Nanobody mutations at the surface of a Microvirgula DUF5666 protein

The nanobody covered a mostly β-strand surface of a DUF5666 domain-containing protein from Microvirgula, where tryptophan and valine side chains lay among arginines and aspartates. Structures and outcomes alike were computed, not measured, with each effect reflecting how a predictive model rated the interface.

Target sequence: MLLIAALAGGLALPAQALPPPQAGQLLNVGADAVVAVRLDAVRRDGPSWTIWATVDEVFRAPLRRGDVIQISGFGGDRAPQVGARLVVALERRGAWWSLPSQDQAFPDSPALRAALRRG

Starting nanobody: QVQLVEYGGGSVQAGGYLRLSCVASGSISSLEFMGWYRQAPGKERELVASIWSDGSTQYADSVKGRFTISRDNAKNTVYLQMNSLKPEDTAVYYCAAVDRTTEQGLYWGQGTQVTVSS

A model of the two together, with the target as the first chain:
Amino acid sequence: MLLIAALAGGLALPAQALPPPQAGQLLNVGADAVVAVRLDAVRRDGPSWTIWATVDEVFRAPLRRGDVIQISGFGGDRAPQVGARLVVALERRGAWWSLPSQDQAFPDSPALRAALRRG
Amino acid sequence: QVQLVEYGGGSVQAGGYLRLSCVASGSISSLEFMGWYRQAPGKERELVASIWSDGSTQYADSVKGRFTISRDNAKNTVYLQMNSLKPEDTAVYYCAAVDRTTEQGLYWGQGTQVTVSS
């Protein structure tokens, strides 16, 4: 097994040694907000889920840590888990926010946050 | 617009109980969501309990089995029964409500202090 080891003899770069590809996805979609959030409440809303979430960190937006926001448009058959921490790229809808694509929400991680802080 | 006022805060010893209420008034059309958040000194605000117009409820893990949220739609009031209180429950408790028919959408009360001494 030789990943990048061409690197030389099979060395794989650890995932944390490279920027997570999700950071580029989040920063390059032209979103109105890129934030880390904690899910406070979740409700089924027709074919999707709406969540209320507390902002933990702001990477792009006119939002502040501690703001509570409503986000619509979470997909999938299973409810997003209350207490989950996510990093999301959001579109503004008046007083509310929407998640335009599931490709704009990822589990929180230290590596992802670090990459987003660097820009 | 909607105004929220919290009542029932105070001081109690650990193991005790309190009941908070939050009365909504003003131009109320439909409150889809009502809930309680709390904020302790030096900590982030956190959701404690929420109740929806259909009666469904959600709770933070730290309060499950000890706190009960309920609402009286005729009085536009939400309640939080807090049993088996711990010093860690000491915080300012804020009522929140959502009226999705307005641009502002989300409303907050001014908060009520709960202090639990050991």

Residues were numbered sequentially along each chain, not by an antibody scheme. At the start, the binder's CDR2 lay around target Arg43, its CDR3 reached target Trp52, Val68 and Trp96, and its framework met target Arg38, Asp40, Arg65 and Val68. Each trial was made from, and compared with, the best design so far, called the template.

1. Gln58Thr + Arg100Tyr + Thr102Ala altered CDR2 and CDR3. Gln58 had rested on target Ala41 and hydrogen-bonded to the target Val42 backbone, Arg100 had paired with target Asp45 and leaned on target Trp96, and Thr102 had grazed that tryptophan. Relative to the template, predicted affinity was lowered. The variant could not be placed reliably; losing the salt bridge or hydrogen bond may have contributed.

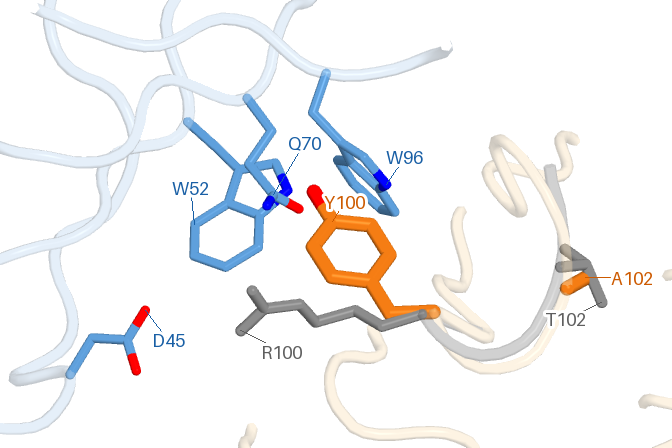
Arg100Tyr and Thr102Ala near target Asp45, Trp52, Gln70 and Trp96, with old side chains in gray, new ones in orange and target residues in blue. Only one of the repeated predictions is pictured each time, with dashes for its possible hydrogen bonds; the text goes by what most predictions agree on, which may be fewer bonds.

2. Ser50Gly + Thr102Asp replaced residues that had only brushed target Ala41 and Trp96, respectively. The pair was predicted to make a tighter binder and became the template. Neither new residue held a steady contact, but binder Trp52 gained packing on target Ala41, and binder Gln58 a hydrogen bond to the target Asp40 backbone. CDR2 may have settled differently, though neither mutation could be credited alone.

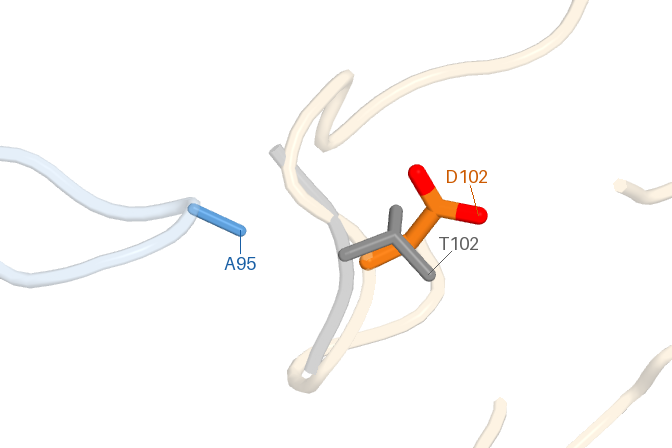
Thr102Asp with target Ala95.

3. Trp52Phe shrank the binder's CDR2 ring that had lain against target Ala41, Arg43 and Trp52. In its presence, modelled binding appeared diminished. No dependable pose emerged; the smaller ring perhaps covered this patch less well in this template.

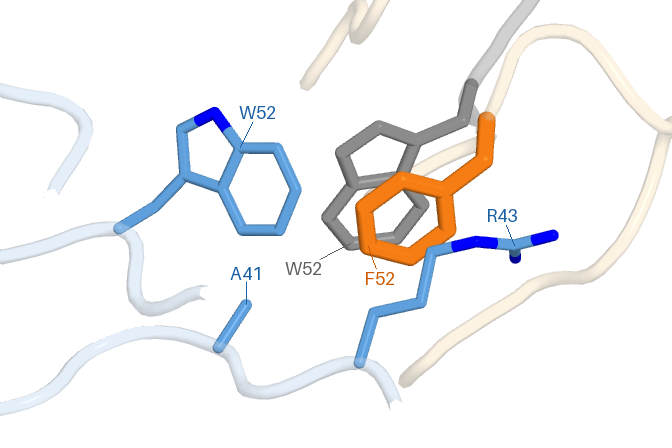
Binder Trp52Phe beside target Ala41, Arg43 and Trp52.

4. Phe33Lys + Trp52Leu changed that same binder tryptophan and a CDR1 ring that had lightly touched target Trp52. The variant was predicted to be strongly affinity-lowering. Its placement was uncertain, but removing both rings and adding a charge near target Arg43 plausibly suited the patch poorly.

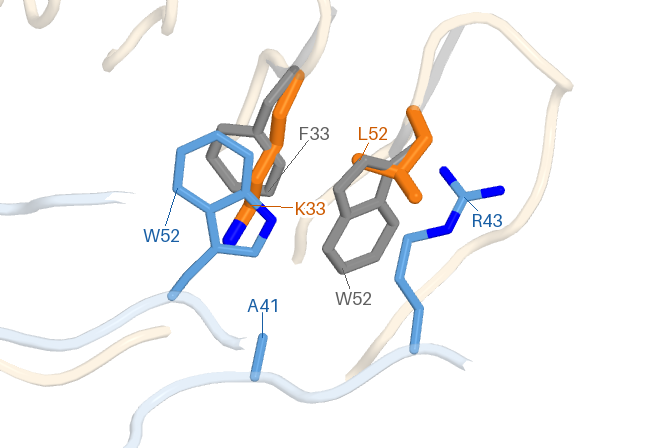
Binder Trp52Leu and Phe33Lys beside target Ala41, Arg43 and Trp52.

5. Asp99Thr replaced a CDR3 residue that had made no lasting target contact. Computed affinity fell far below the template's. The variant had no reliable pose, and contacts did not explain the loss. The aspartate may have helped hold the loop in shape.

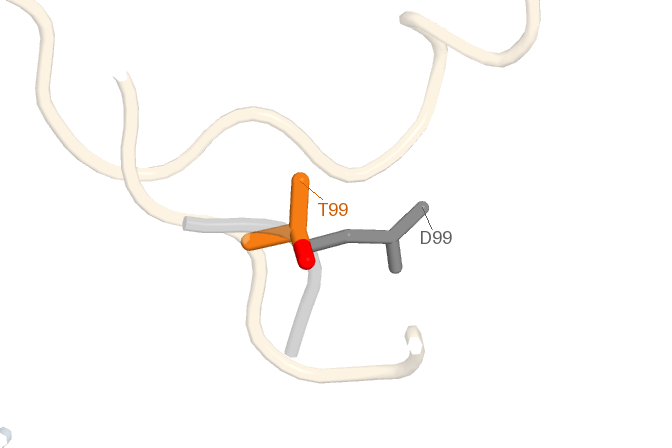
Asp99Thr, with no target residue close enough to draw.

6. Asp102Leu exchanged a CDR3 acid, which had no steady partner on the target, for a hydrophobic side chain. The binder was expected to be neither appreciably tighter nor looser, and the template stayed. Leu102 only skimmed target Ala95, probably burying too little surface to matter.

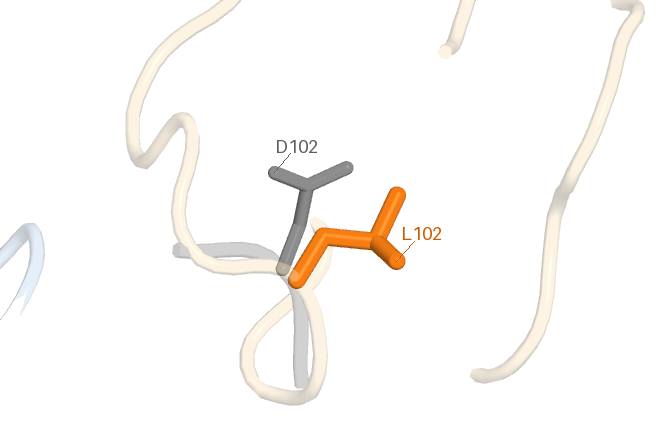
Asp102Leu, with no target residue within drawing range.

7. Ser56Arg + Asp99Thr + Leu106Lys spanned CDR2 and CDR3. Ser56 had grazed target Arg43, Asp99 had held no contact, and Leu106 had rested on target Val68. With these mutations, modelled binding appeared greatly diminished. No clear pose was found. Asp99Thr had been very costly alone and could have accounted for the result, leaving the effect of the added positive charges unresolved.

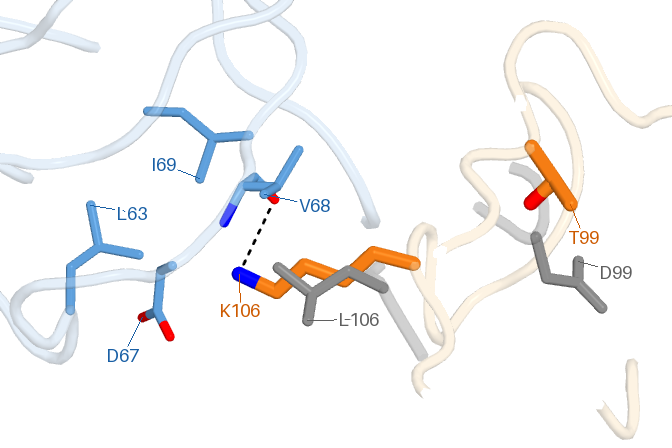
Leu106Lys and Asp99Thr with target Leu63, Asp67, Val68 and Ile69.

8. Asp54Gln + Ser56Lys + Leu106Trp replaced the aspartate that had formed a salt bridge with target Arg43, the serine beside that arginine, and the leucine on target Val68. The prediction classed the variant as strongly affinity-lowering. It could not be positioned with confidence. Removing an acid and adding a lysine near the arginine was probably unfavorable, and the tryptophan may have been too bulky.

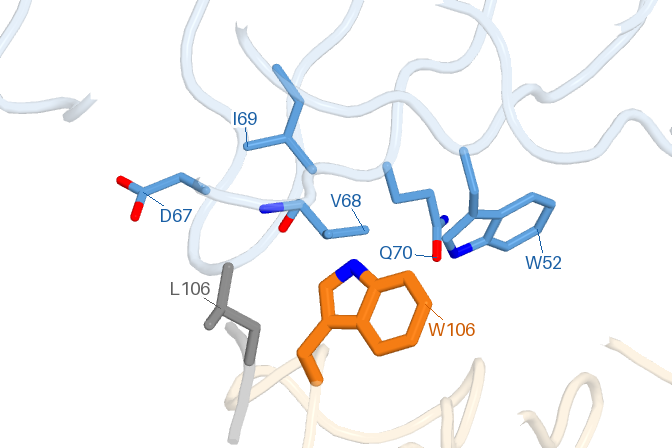
Leu106Trp with target Trp52, Asp67, Val68, Ile69 and Gln70.

9. Glu103Arg + Gly105Ala changed CDR3 residues that had each just reached target Ala95. Predicted affinity was lower than the template's. The pose was uncertain, and such faint contacts explained little. The charge reversal may have been unwelcome on an arginine-bearing surface, or the loop may have needed glycine's flexibility.

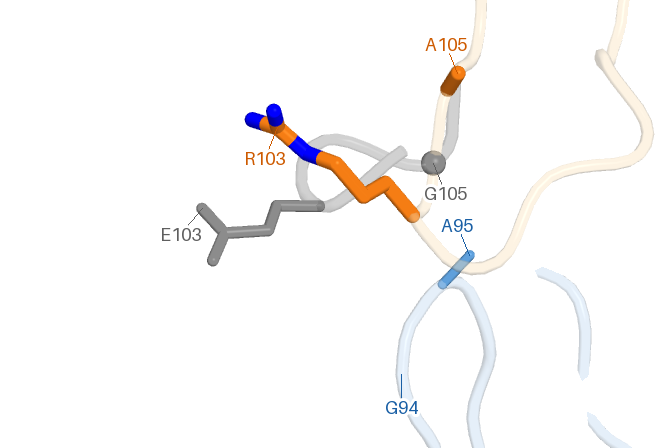
Glu103Arg and Gly105Ala near target Gly94 and Ala95.

10. Trp52Phe + Asp102Thr + Leu106Asn altered CDR2 and CDR3. Binder Trp52 had covered target Ala41, Arg43 and Trp52, Asp102 had lacked a steady contact, and Leu106 had sat on target Val68. The set was predicted to make a tighter binder and became the template. Phe52 stayed against target Arg43 and Trp52, Thr102 brushed target Ala95, and Asn106 lay against target Asp67 and Val68, hydrogen-bonding to the valine's backbone. Binder Phe33, Val98 and Arg100 gained packing on target Ala41, Val68 and Gln70, respectively. An amide suits exposed strand backbone, so Asn106 was a plausible contributor, though it was not isolated. Trp52Phe had been unfavorable alone, so its companions apparently offset or changed its effect.

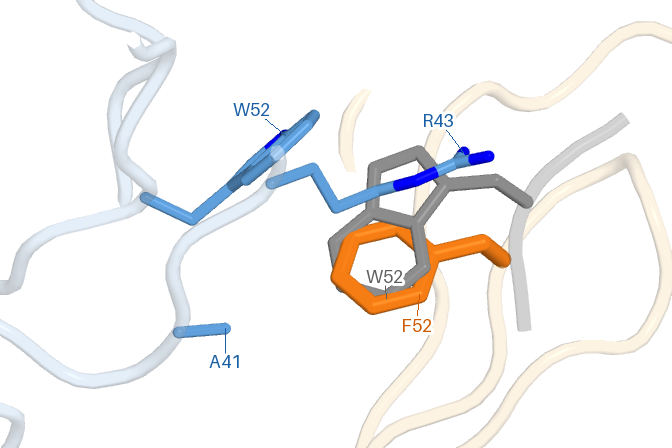
Binder Trp52Phe with target Ala41, Arg43 and Trp52.

11. Phe33Tyr + Phe52Asp + Asn106Tyr touched all three CDRs. Both rings had met target Trp52, with Phe33 also on target Ala41 and Phe52 on target Arg43, while Asn106 had engaged target Asp67 and Val68. In the presence of these mutations, computed binding appeared much diminished. No trustworthy pose resulted. Loss of the CDR2 ring or of the asparagine's hydrogen bond could have been responsible.

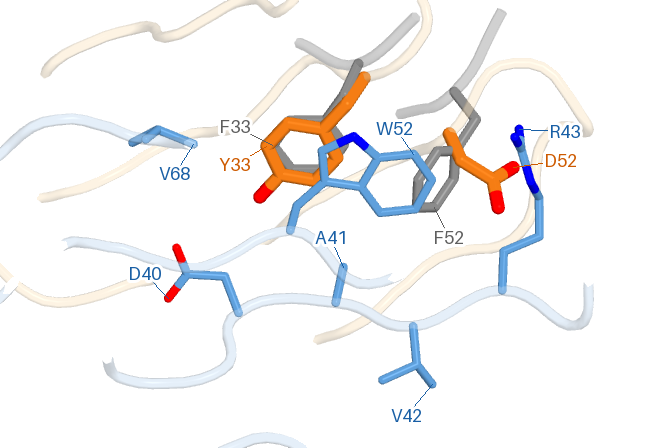
Phe33Tyr and Phe52Asp among target Asp40, Ala41, Val42, Arg43, Trp52 and Val68.

12. Met34Val changed a CDR1 residue that had no stable contact with the target. The variant was predicted to be affinity-enhancing and was carried forward as the template. Val34 made no steady contact either, so the gain was unexplained. This position usually faces a nanobody's core, where valine may have adjusted the support for neighboring Phe33.

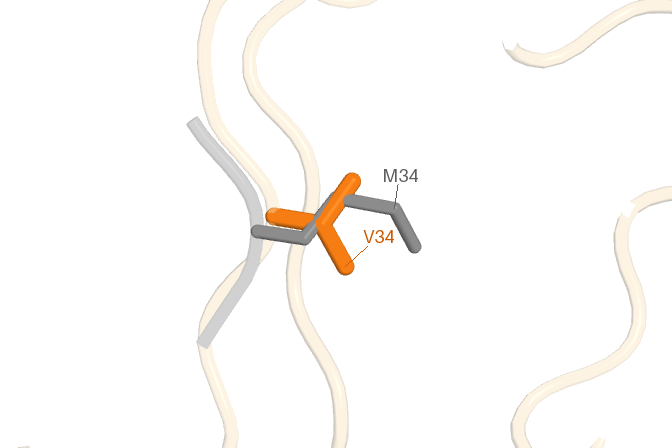
Met34Val, with no target residue near enough to show.

13. Phe52Tyr + Asp54Phe replaced the ring that had lain on target Arg43 and Trp52 and the acid that had paired with that arginine. Relative to the template, predicted affinity was sharply lowered. The binder's position was left uncertain. The lost salt bridge was a likely cause, although the added hydroxyl was not tested separately.

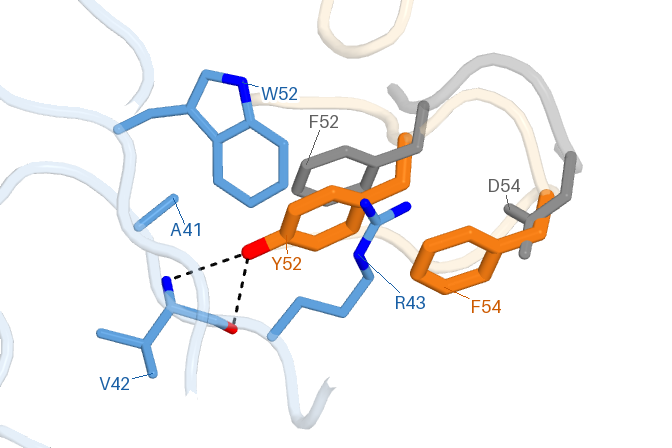
Phe52Tyr and Asp54Phe near target Ala41, Val42, Arg43 and Trp52.

14. Thr102Ile changed a CDR3 residue that had grazed target Ala95. It was expected to make a looser binder. Ile102 still grazed the alanine, but binder Val98 lost its packing on target Trp52, and binder Asn106 its packing on target Val68. Since leucine had earlier been about as good as aspartate here, a shift of this template's loop seemed likelier than a general penalty on hydrophobic residues.

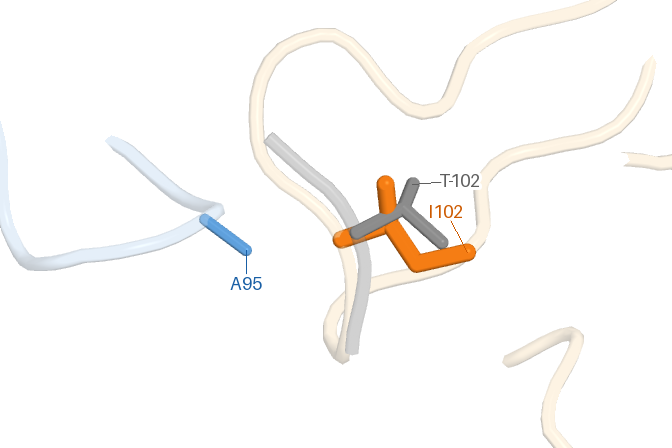
Thr102Ile beside target Ala95.

15. Phe33Leu + Ser56Trp + Arg100Val placed one mutation in each CDR. Phe33 had rested on target Trp52, Ser56 had hydrogen-bonded to target Arg43, and Arg100 had lain along target Trp96. With this set, modelled binding appeared diminished. Leu33 kept its partner, Trp56 packed against the arginine in place of the hydrogen bond, and Val100 met target Gln70 instead. A hydrogen bond to the target Gly66 backbone passed from binder Trp108 to binder Arg45, and Asn106 came off target Asp67. The new contacts apparently did not repay those lost.

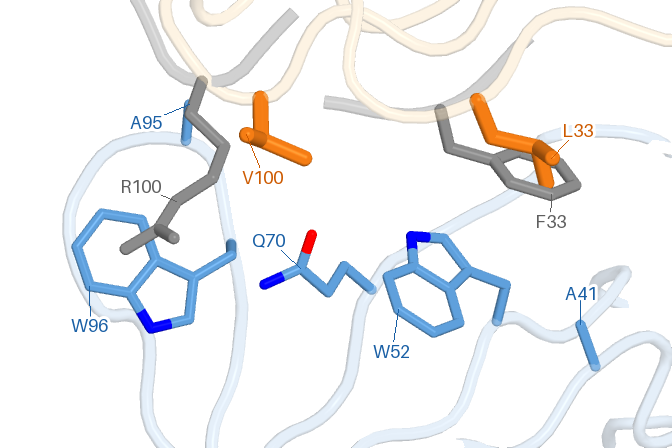
Arg100Val and Phe33Leu with target Ala41, Trp52, Gln70, Ala95 and Trp96.

16. Gly50Ser restored the starting residue at a CDR2 position where glycine had held no steady contact. The variant was computed to be affinity-enhancing and became the template. Ser50 had no lasting contact either. Binder Glu44 no longer sat near the like-charged target Asp56, while binder Gln58 lost its packing on target Ala41 and its hydrogen bond to the target Asp40 backbone. Relief of repulsion may have outweighed those losses. The gain in trial 2 had perhaps come from Thr102Asp, or depended on the earlier background.

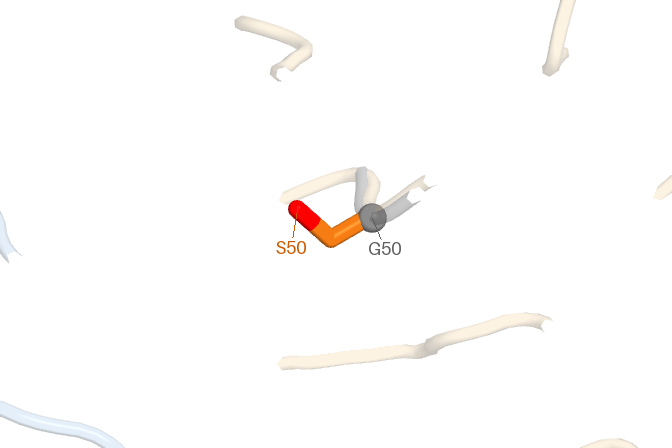
Gly50Ser, with no target residue close enough to appear.

17. Phe33Met replaced the CDR1 ring that had spanned target Trp52 and Val68. Predicted affinity was lowered relative to the template. Met33 kept only the tryptophan contact, suggesting that a broad, rigid ring bridged these hydrophobic residues better than a flexible chain.

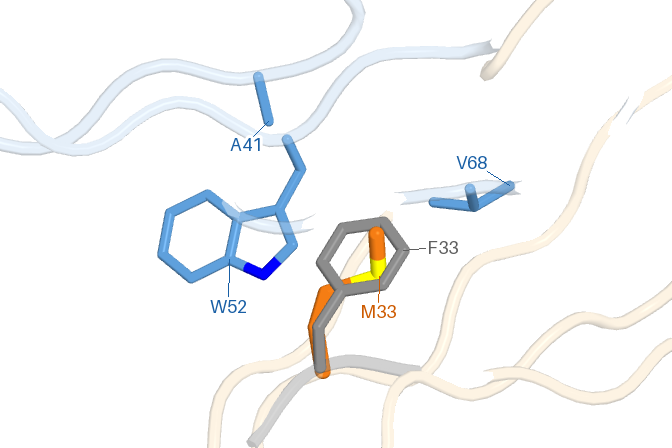
Phe33Met near target Ala41, Trp52 and Val68.

18. Asn106Trp replaced the amide that had nestled against target Asp67 and Val68 and hydrogen-bonded to the valine's backbone. It was predicted to make a far looser binder. Trp106 lay against target Arg64 and Asp67, with neither packing nor a hydrogen bond at target Val68. The large ring probably could not fit where asparagine had met the strand.

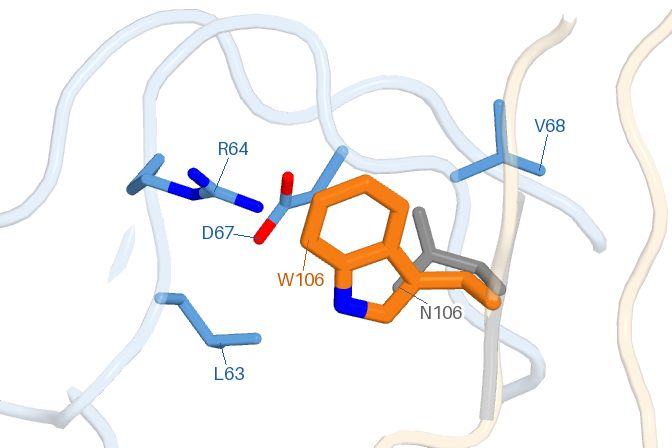
Asn106Trp with target Leu63, Arg64, Asp67 and Val68.

The best design was the template from trial 16, which had a confidently modelled interface and was predicted to bind far better than the start. Positions 50 and 102 had returned to their original residues, leaving Met34Val + Trp52Phe + Leu106Asn as the net change.

Final nanobody: QVQLVEYGGGSVQAGGYLRLSCVASGSISSLEFVGWYRQAPGKERELVASIFSDGSTQYADSVKGRFTISRDNAKNTVYLQMNSLKPEDTAVYYCAAVDRTTEQGNYWGQGTQVTVSS

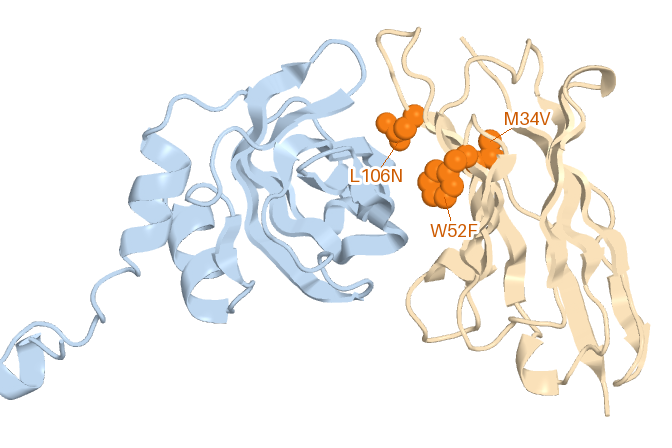
The whole final complex, with the target in pale blue, the binder in pale orange and side chains that differ from the start as orange spheres.

The predictions favored a binder that covered target Trp52 and Val68 with hydrophobic side chains and surrounded them with matched polar contacts. Binder Phe33 and Val98 spanned that pair, while an aromatic ring at binder position 52 lay on target Trp52 and Arg43, phenylalanine succeeding only alongside other mutations. Target Arg43 was also met by an acid at 54 and a small hydroxyl at 56. A compact amide at 106 bonded to the target Val68 backbone, Gln58 bonded to the target Val42 backbone, Arg100 lay on target Trp96, and the Glu103 backbone bonded to target Arg92.

The framework carried the rest of the interface, though it was never varied. Binder Tyr37 and Leu47 met target Asp40, Glu44 paired with target Arg38 and Arg85, the Arg45 backbone bonded to target Arg38, and Trp108 met target Gly66 and Val68.

Away from direct contact, the predictions favored Val34, Asp99 and, in the final background, Ser50. They disfavored methionine at 33, threonine at 99, isoleucine at 102 and tryptophan at 106, along with every combination that removed the ring at 52 or the acid at 54 or introduced a lysine or arginine into the loops.